Tuning a minibinder against an Rrf2 family regulator

The target is a bacterial transcriptional regulator of the Rrf2 family. The site is a largely helical surface where arginines lie among hydrophobic side chains, and the binder is a 71-residue miniprotein. All the structures and binding effects described here are computed, not measured.

Target sequence: MAISSRFSVAVHILSLLEISKNERLTSEIIASSVNTNSVVVRRIMGMLNKAGIIITSPGVAGARISRPISTITLLDVYLAVEVEQQDHLFTIHDKANPQCLVGKNIQHTLEQRFIQAQRAMEMELSQVTIEQIVADLLIQDSDISTYPFK

Starting binder: GRAERRRLYREYRAAKEAQIRGDYDYMKDHPELLEQFGFTAEEMAALTFEDDLDDMWKTAPESFEDWLAEQ

Predicted structure:
């Protein structure tokens, strides 16, 4: 399975909520920015809400980010939306032939190396905040007033 | 007054439910919409209309007041 883009959509949602925090963005408006069906956006927002990264208020349109974006890392977002992959980024085949030196030992031999590779990826994600992502977006174009979507 | 506002609120709720039903039915006919973002067949099969409607209410629908202002 390819690494999914639901993680990047989650980051897109949070960036849009921060940049347009003085506006009440519905899931339909966010879906227009992502250019996808709003069901996709609602599912991902539900995961972010369950993880406590966004919150909603009764009777108020628009979710908001629950805490300062300097405290939300890319790892936090990854763990919120990639629940099945957070323990096992790499899978190893099982039931290899134990009468073969390689078959007997391949799972144990690869396991620690795959765990270390996943930890390295997670370490990199933990060093980047949503604040940094938003700052990088605004560096690309500092006048967002010319865009139809903010 | 109050009777008209209650009728309009029921209309608002019905309109949102109809919108979500259309989106949900379209998604069920086009599973690639979720698949391209890494949702598994199991995740997609578990998603009911009632789940999607709940997600809509939890994740920032247009408010009744905003909807009403557009009528």
């Amino acid at each position: 399975m390819a690494i999914s883009s639901r993680f990047s959509v989650a980051v897109h949602i949070l960036s849009l909520l921060e940049i347009s925090k003085n506006e009440r963005l519905t899931s339909e408006i966010i879906a227009s920015s992502v250019n996808t069906n709003s069901v996709v956006v609602r599912r991902i927002m539900g995961m972010l809400n369950k993880a406590g990264i966004i919150i909603t208020s009764p009777g108020v349109a628009g979710a908001r980010i629950s805490r300062p974006i300097s405290t939300i890392t890319l790892l936090d977002v990854y763990l919120a939306v990639e629940v099945e992959q957070q323990d096992h980024l790499f899978t190893i085949h099982d039931k290899a032939n134990p009468q073969c030196l390689v078959g007997k030992n391949i799972q144990h031999t690869l396991e620690q190396r795959f765990i270390q590779a996943q930890r390295a990826m997670e370490m990199e994600l933990s060093q980047v905040t949503i604040e940094q992502i938003v700052a990088d977006l605004l560096i690309q174009d500092s006048d967002i007033s010319t865009y139809p979507f903010k | 007054g109050r009777a008209e506002r209650r009728r309009l609120y029921r209309e608002y709720r019905a309109a949102k439910e109809a919108q979500i039903r259309g989106d949900y039915d379209y998604m069920k006919d086009h599973p690639e919409l979720l698949e391209q973002f890494g949702f598994t067949a199991e995740e997609m099969a578990a998603l009911t209309f009632e789940d999607d409607l709940d997600d809509m209410w939890k994740t920032a629908p247009e408010s009744f007041e905003d909807w009403l202002a557009e009528q």

In the starting model, binder F37 and F39 settle around target R6, V40 and R43, while binder D23, E43, D52 and D55 pair with target arginines. Each mutant is made from the best design so far, the incumbent, and judged against it. Changes are always in the binder, and target residues are labelled as such.

The first mutant combines Q19Y and A60V and is predicted to bind far worse. Q19, in helix 1, hydrogen-bonds to target E28, and loop residue A60 rests against target G62. Both replacements are bulkier, but the mutant cannot be placed reliably, so crowding is only a guess.

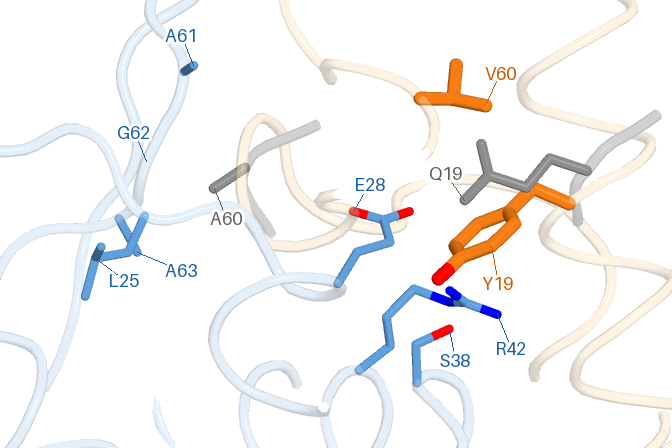
Q19Y and A60V laid onto the earlier pose near target E28 and G62, with old side chains gray, new ones orange and target residues blue. Each close-up shows one of several predicted models, with close polar atoms joined by dashes; the text goes by what most predictions agree on, which may be fewer bonds.

K58D, in helix 4, leaves predicted binding about the same. The backbone hydrogen bond to target T56 survives the charge reversal, suggesting that the side chain matters little here. The incumbent keeps K58.

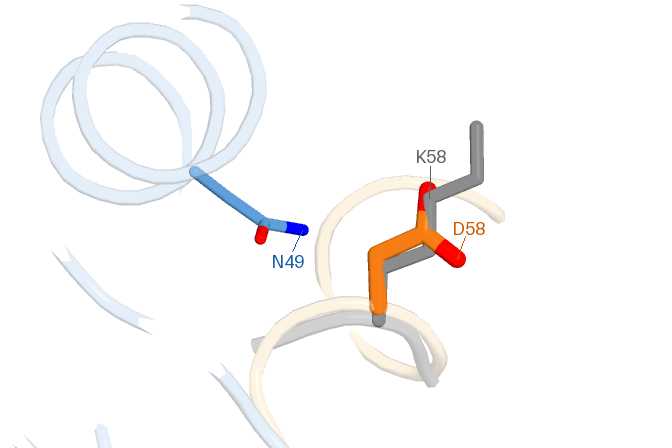
K58D beside target N49.

Q19R with Q36D also performs about level in silico. The hydrogen bond from position 19 to target E28 disappears, as does the backbone hydrogen bond between position 36, in helix 2, and target S5. Neither bond seems essential, and neither change is kept.

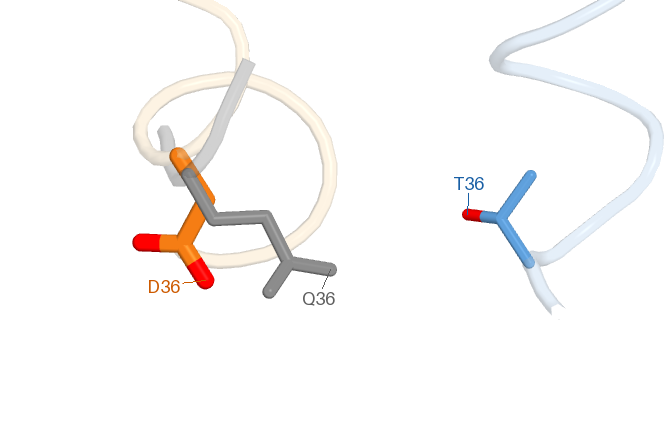
Q36D beside target T36.

Pairing Y24I with F37Q is predicted to impair binding. Y24 only grazes target V39, and isoleucine makes no lasting contact. F37, in helix 2, nestles among target S5, R6, V9, T36 and V40. Glutamine adds hydrogen bonds to target S4 and S5 but retains only the packing against target V40, probably a poor trade.

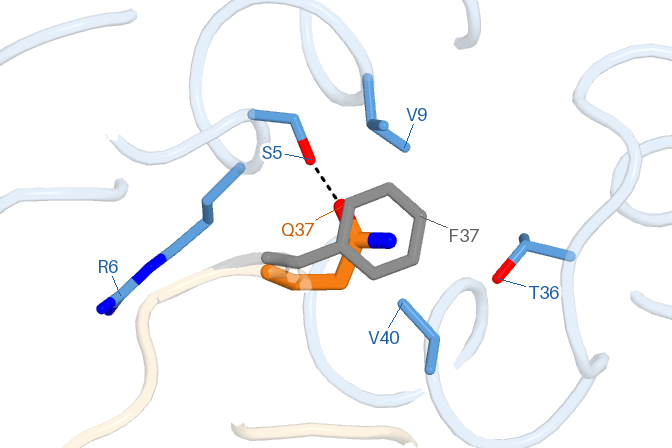
F37Q among target S5, R6, V9, T36 and V40.

The F37Y and F39H mutant underperforms in silico. F39, in the loop after helix 2, normally lies against target R6, R43, I44 and M47. More polar rings may suit this partly greasy patch less well, though no dependable pose shows their contacts.

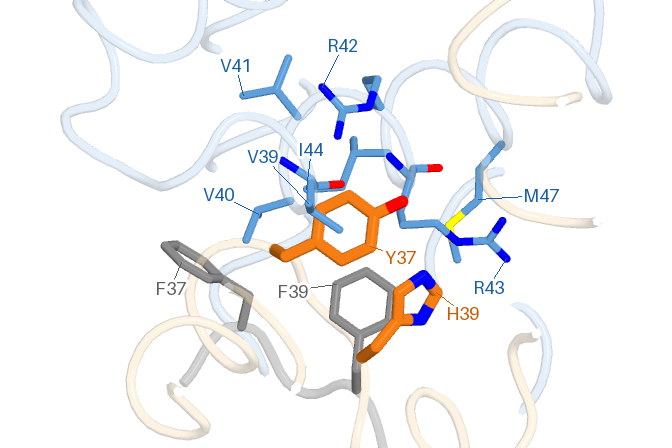
F37Y and F39H laid onto the earlier pose near target V40, R43, I44 and M47.

I20A, in helix 1, gives a far poorer predicted binder. I20 hardly reaches target R42, yet the alanine mutant has no trustworthy placement. The contacts don't explain this; perhaps the larger side chain supports the binder's own fold.

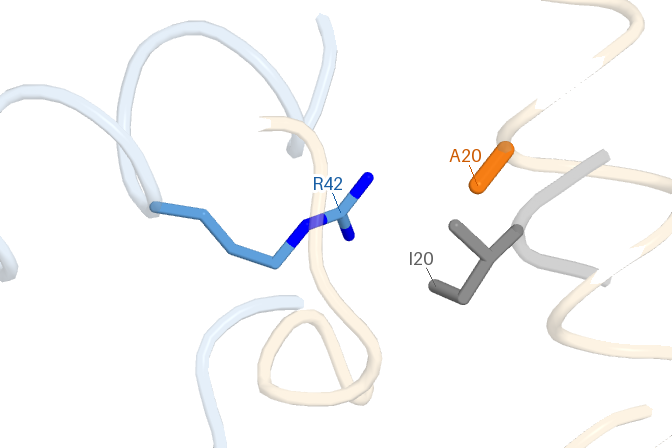
I20A laid onto the earlier pose near target R42.

F37Q together with S63I is predicted to impair binding severely. The ring at 37 is gone, and a loop serine that skims target G59 and A61 becomes larger and hydrophobic. The resulting pose is uncertain, and the blame cannot be divided.

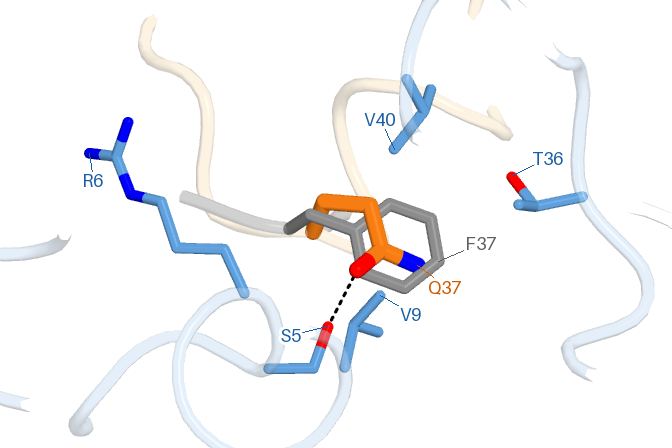
F37Q with target R6, V9, T36 and V40.

I20V is predicted to improve binding and becomes the incumbent. Valine brushes target R42 just as isoleucine does, and binder D23 loses its hydrogen bond to target S38, so the contacts offer no explanation. A branched side chain may supply support that alanine cannot, with valine the neater fit.

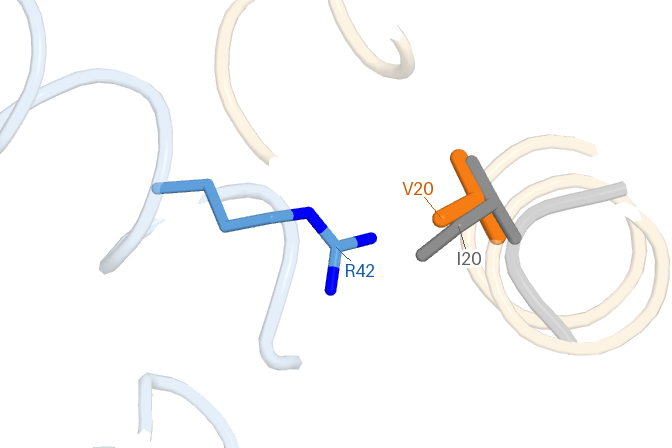
I20V beside target R42.

L47Y, in the loop before helix 4, outperforms the incumbent in silico and is kept. Like leucine, tyrosine lies against target R43, and an aromatic face plausibly suits arginine's flat, charged end. Backbone hydrogen bonds appear between binder G38 and target R6 and between binder E43 and target R43, while binder D55 loses its salt bridge to that same R43.

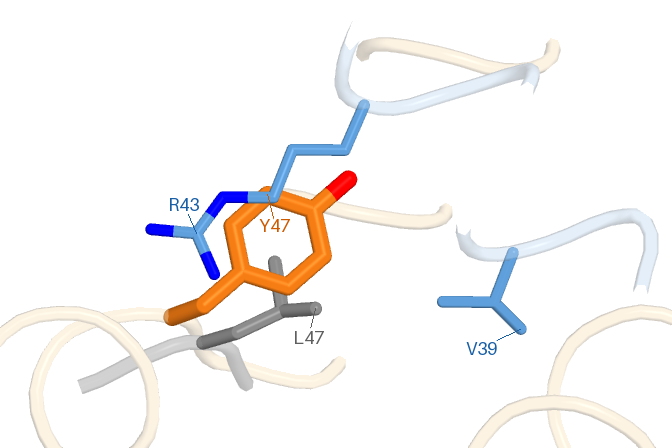
L47Y with target V39 and R43.

L33V plus P61G makes a better predicted binder, and both changes carry forward. Position 33, in helix 2, still leans on target N37, while loop position 61 shifts its faint contact from target A61 to G62. These small differences leave the gain unexplained.

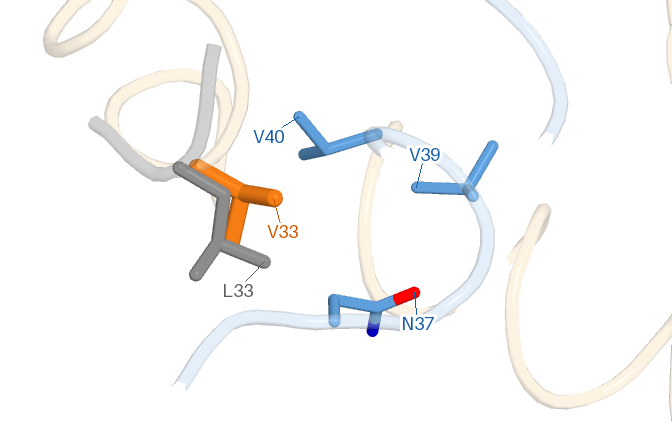
L33V near target N37, V39 and V40.

With L34D and F37Y, the design is predicted to bind worse. Tyrosine preserves the ring's packing and adds a hydrogen bond to target T36. In helix 2, position 34 swaps hydrophobic contact with target V40 for a salt bridge to target R43. The new polar bonds may not repay the cost of stripping water from those groups.

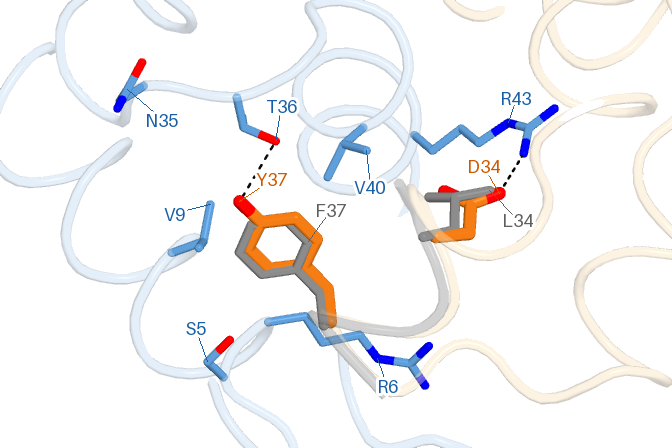
L34D and F37Y near target T36, V40 and R43.

Combining F37L and F39I is predicted to impair binding greatly. The binder adopts a different pose, with L37 against target V40, R43 and I44, and I39 lacking any stable contact. Hydrophobicity alone seems insufficient, and the rings may help set the binder's orientation.

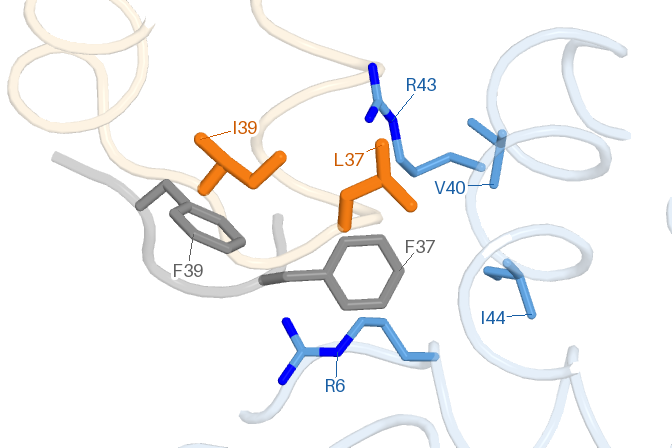
F37L and F39I near target R6, V40, R43 and I44, with the old binder laid onto the new pose.

D55N, in helix 4, makes little difference to predicted binding and is not adopted. Asparagine sits against target R42 as aspartate does. With the salt bridge to target R43 already gone, the charge appears dispensable.

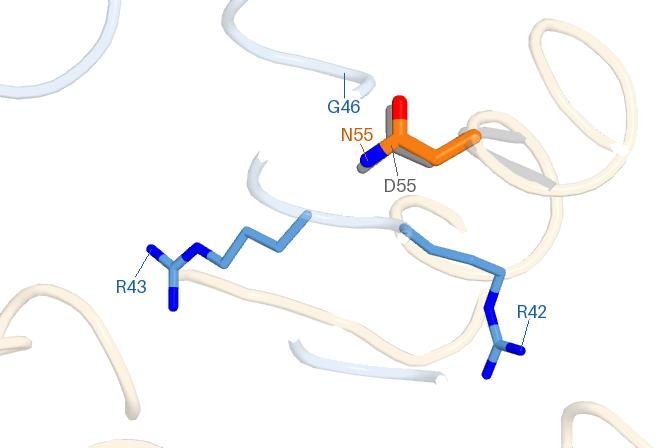
D55N near target R42, R43 and G46.

The L34R and F39A mutant underperforms badly in silico. Arginine abandons leucine's contact with target V40, and alanine only just reaches target R6, where phenylalanine also covers target R43 and M47. The pose shifts, plausibly because so much hydrophobic surface is lost.

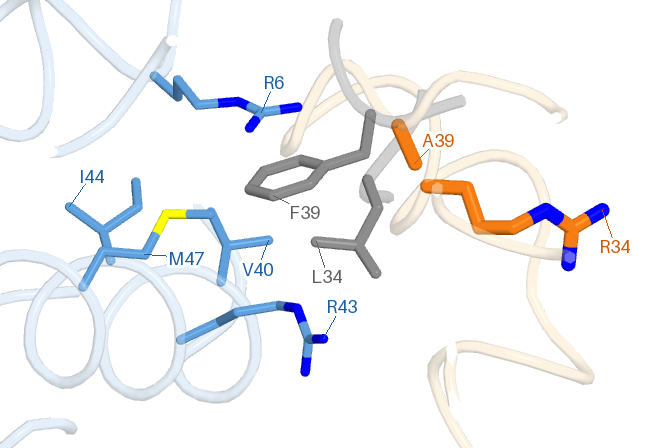
L34R and F39A near target R6, V40, R43 and M47.

M27N with D55F is predicted to bind much worse. In helix 1, position 27 trades packing against target V39 for a hydrogen bond to target N37. F55 spreads beyond target R42 to M45, G46 and N49, but binder D23 loses its salt bridge to target R42. The wider contact may not offset those losses.

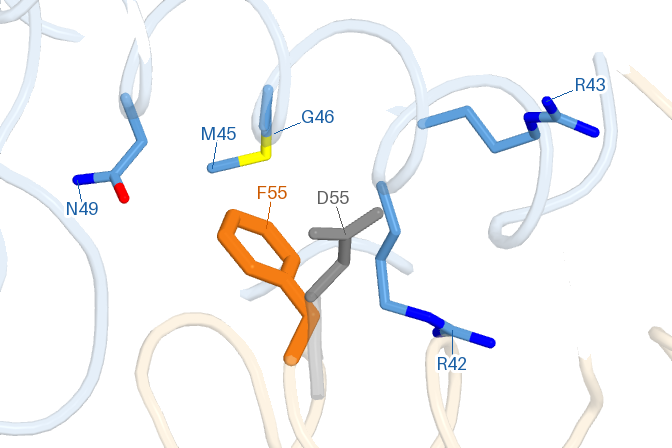
D55F among target R42, M45, G46 and N49.

Y47W yields a poorer predicted binder. Tryptophan still lies on target R43 and also reaches target V39, so the contacts don't account for the decline. Tyrosine's size or hydroxyl may suit the position better than either leucine or a double ring.

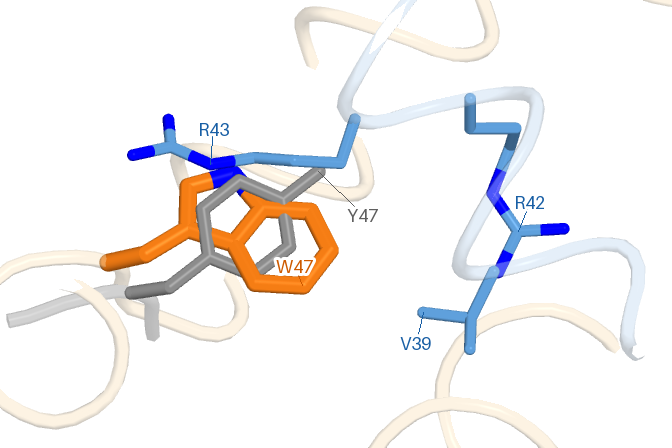
Y47W near target V39, R42 and R43.

E43H, in helix 3, is predicted to impair binding sharply. Histidine replaces a like-charge encounter with target E84 by a hydrogen bond, but forfeits the salt bridge to target R6 and the backbone hydrogen bond with target R43. Those arginine contacts apparently outweigh any repulsion.

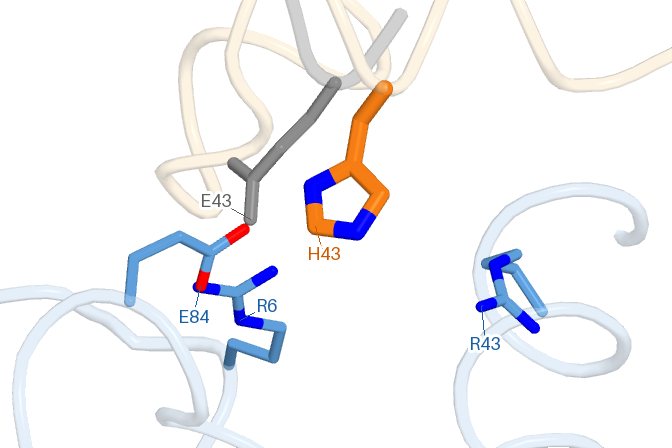
E43H with target R6, R43 and E84.

M44R and T59L together are predicted to improve binding, and both join the incumbent. Position 44, in helix 3, remains at the fringe of target R43. In helix 4, L59 keeps threonine's contact with target M45 and its main-chain hydrogen bond with target A63, and adds packing against target N49 and A63. That snugger fit is a plausible cause, though neither change is tested alone.

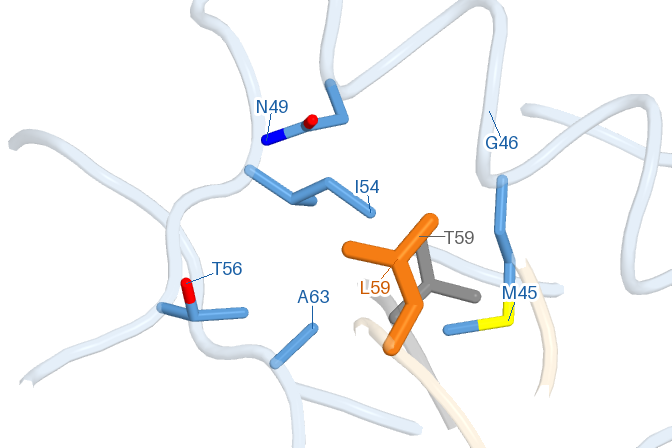
T59L among target M45, N49 and A63.

L59Y with A60S underperforms in silico. Tyrosine reaches target G46, I54 and T56 and hydrogen-bonds to target N49, but lets go of target A63. Position 60 loses its packing against target S27 and M45, and its main-chain hydrogen bond moves from target S27 to G62. The pair may disturb a close backbone fit.

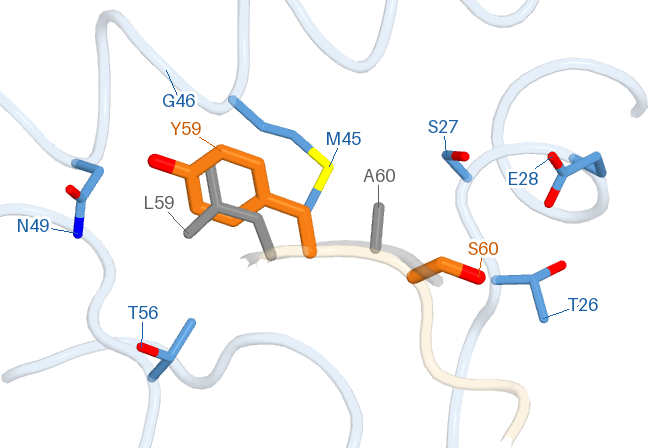
L59Y and A60S near target S27, M45, N49 and T56.

The best design overall carries I20V, L33V, M44R, L47Y, T59L and P61G. It is predicted to bind far better than the starting binder, and its interface is modelled with confidence.

Final binder: GRAERRRLYREYRAAKEAQVRGDYDYMKDHPEVLEQFGFTAEERAAYTFEDDLDDMWKLAGESFEDWLAEQ

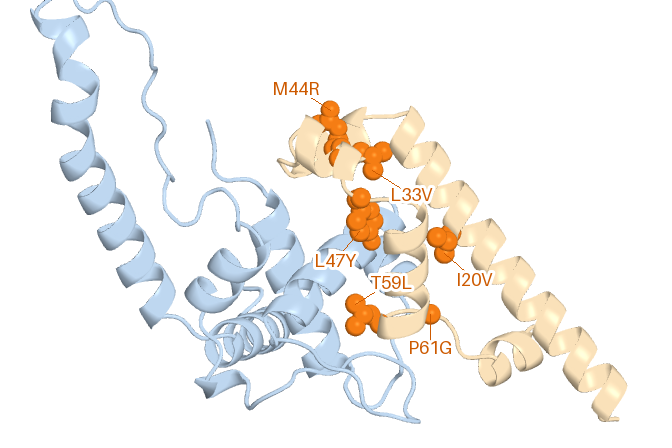
The final complex, with the target pale blue, the binder pale orange and side chains that differ from the start as orange spheres.

For this target, the predictions favor a hydrophobic center: binder F37 against target R6, V9 and V40, binder F39 against target R6, R43 and M47, and binder M27 and L34 covering target V39 and V40. Every mutant replacing one of these fares worse in silico, although each carries a second change. Around that center, the favored design meets arginines with acids, binder E43 for target R6 and binder D23 and D52 for target R42. Of those, only E43 is tested directly.

The predictions also favor particular sizes. Valine beats isoleucine at binder position 20, with alanine far behind, and tyrosine beats both leucine and tryptophan at 47, over target R43. On the weaker evidence of paired changes, binder L59 and A60 suit the surface around target M45, while charge seems to matter little at binder positions 55 and 58. The models discourage giving up the salt bridge to target R6, trading central hydrophobic packing for polar bonds, and adding bulk merely to touch more of the target.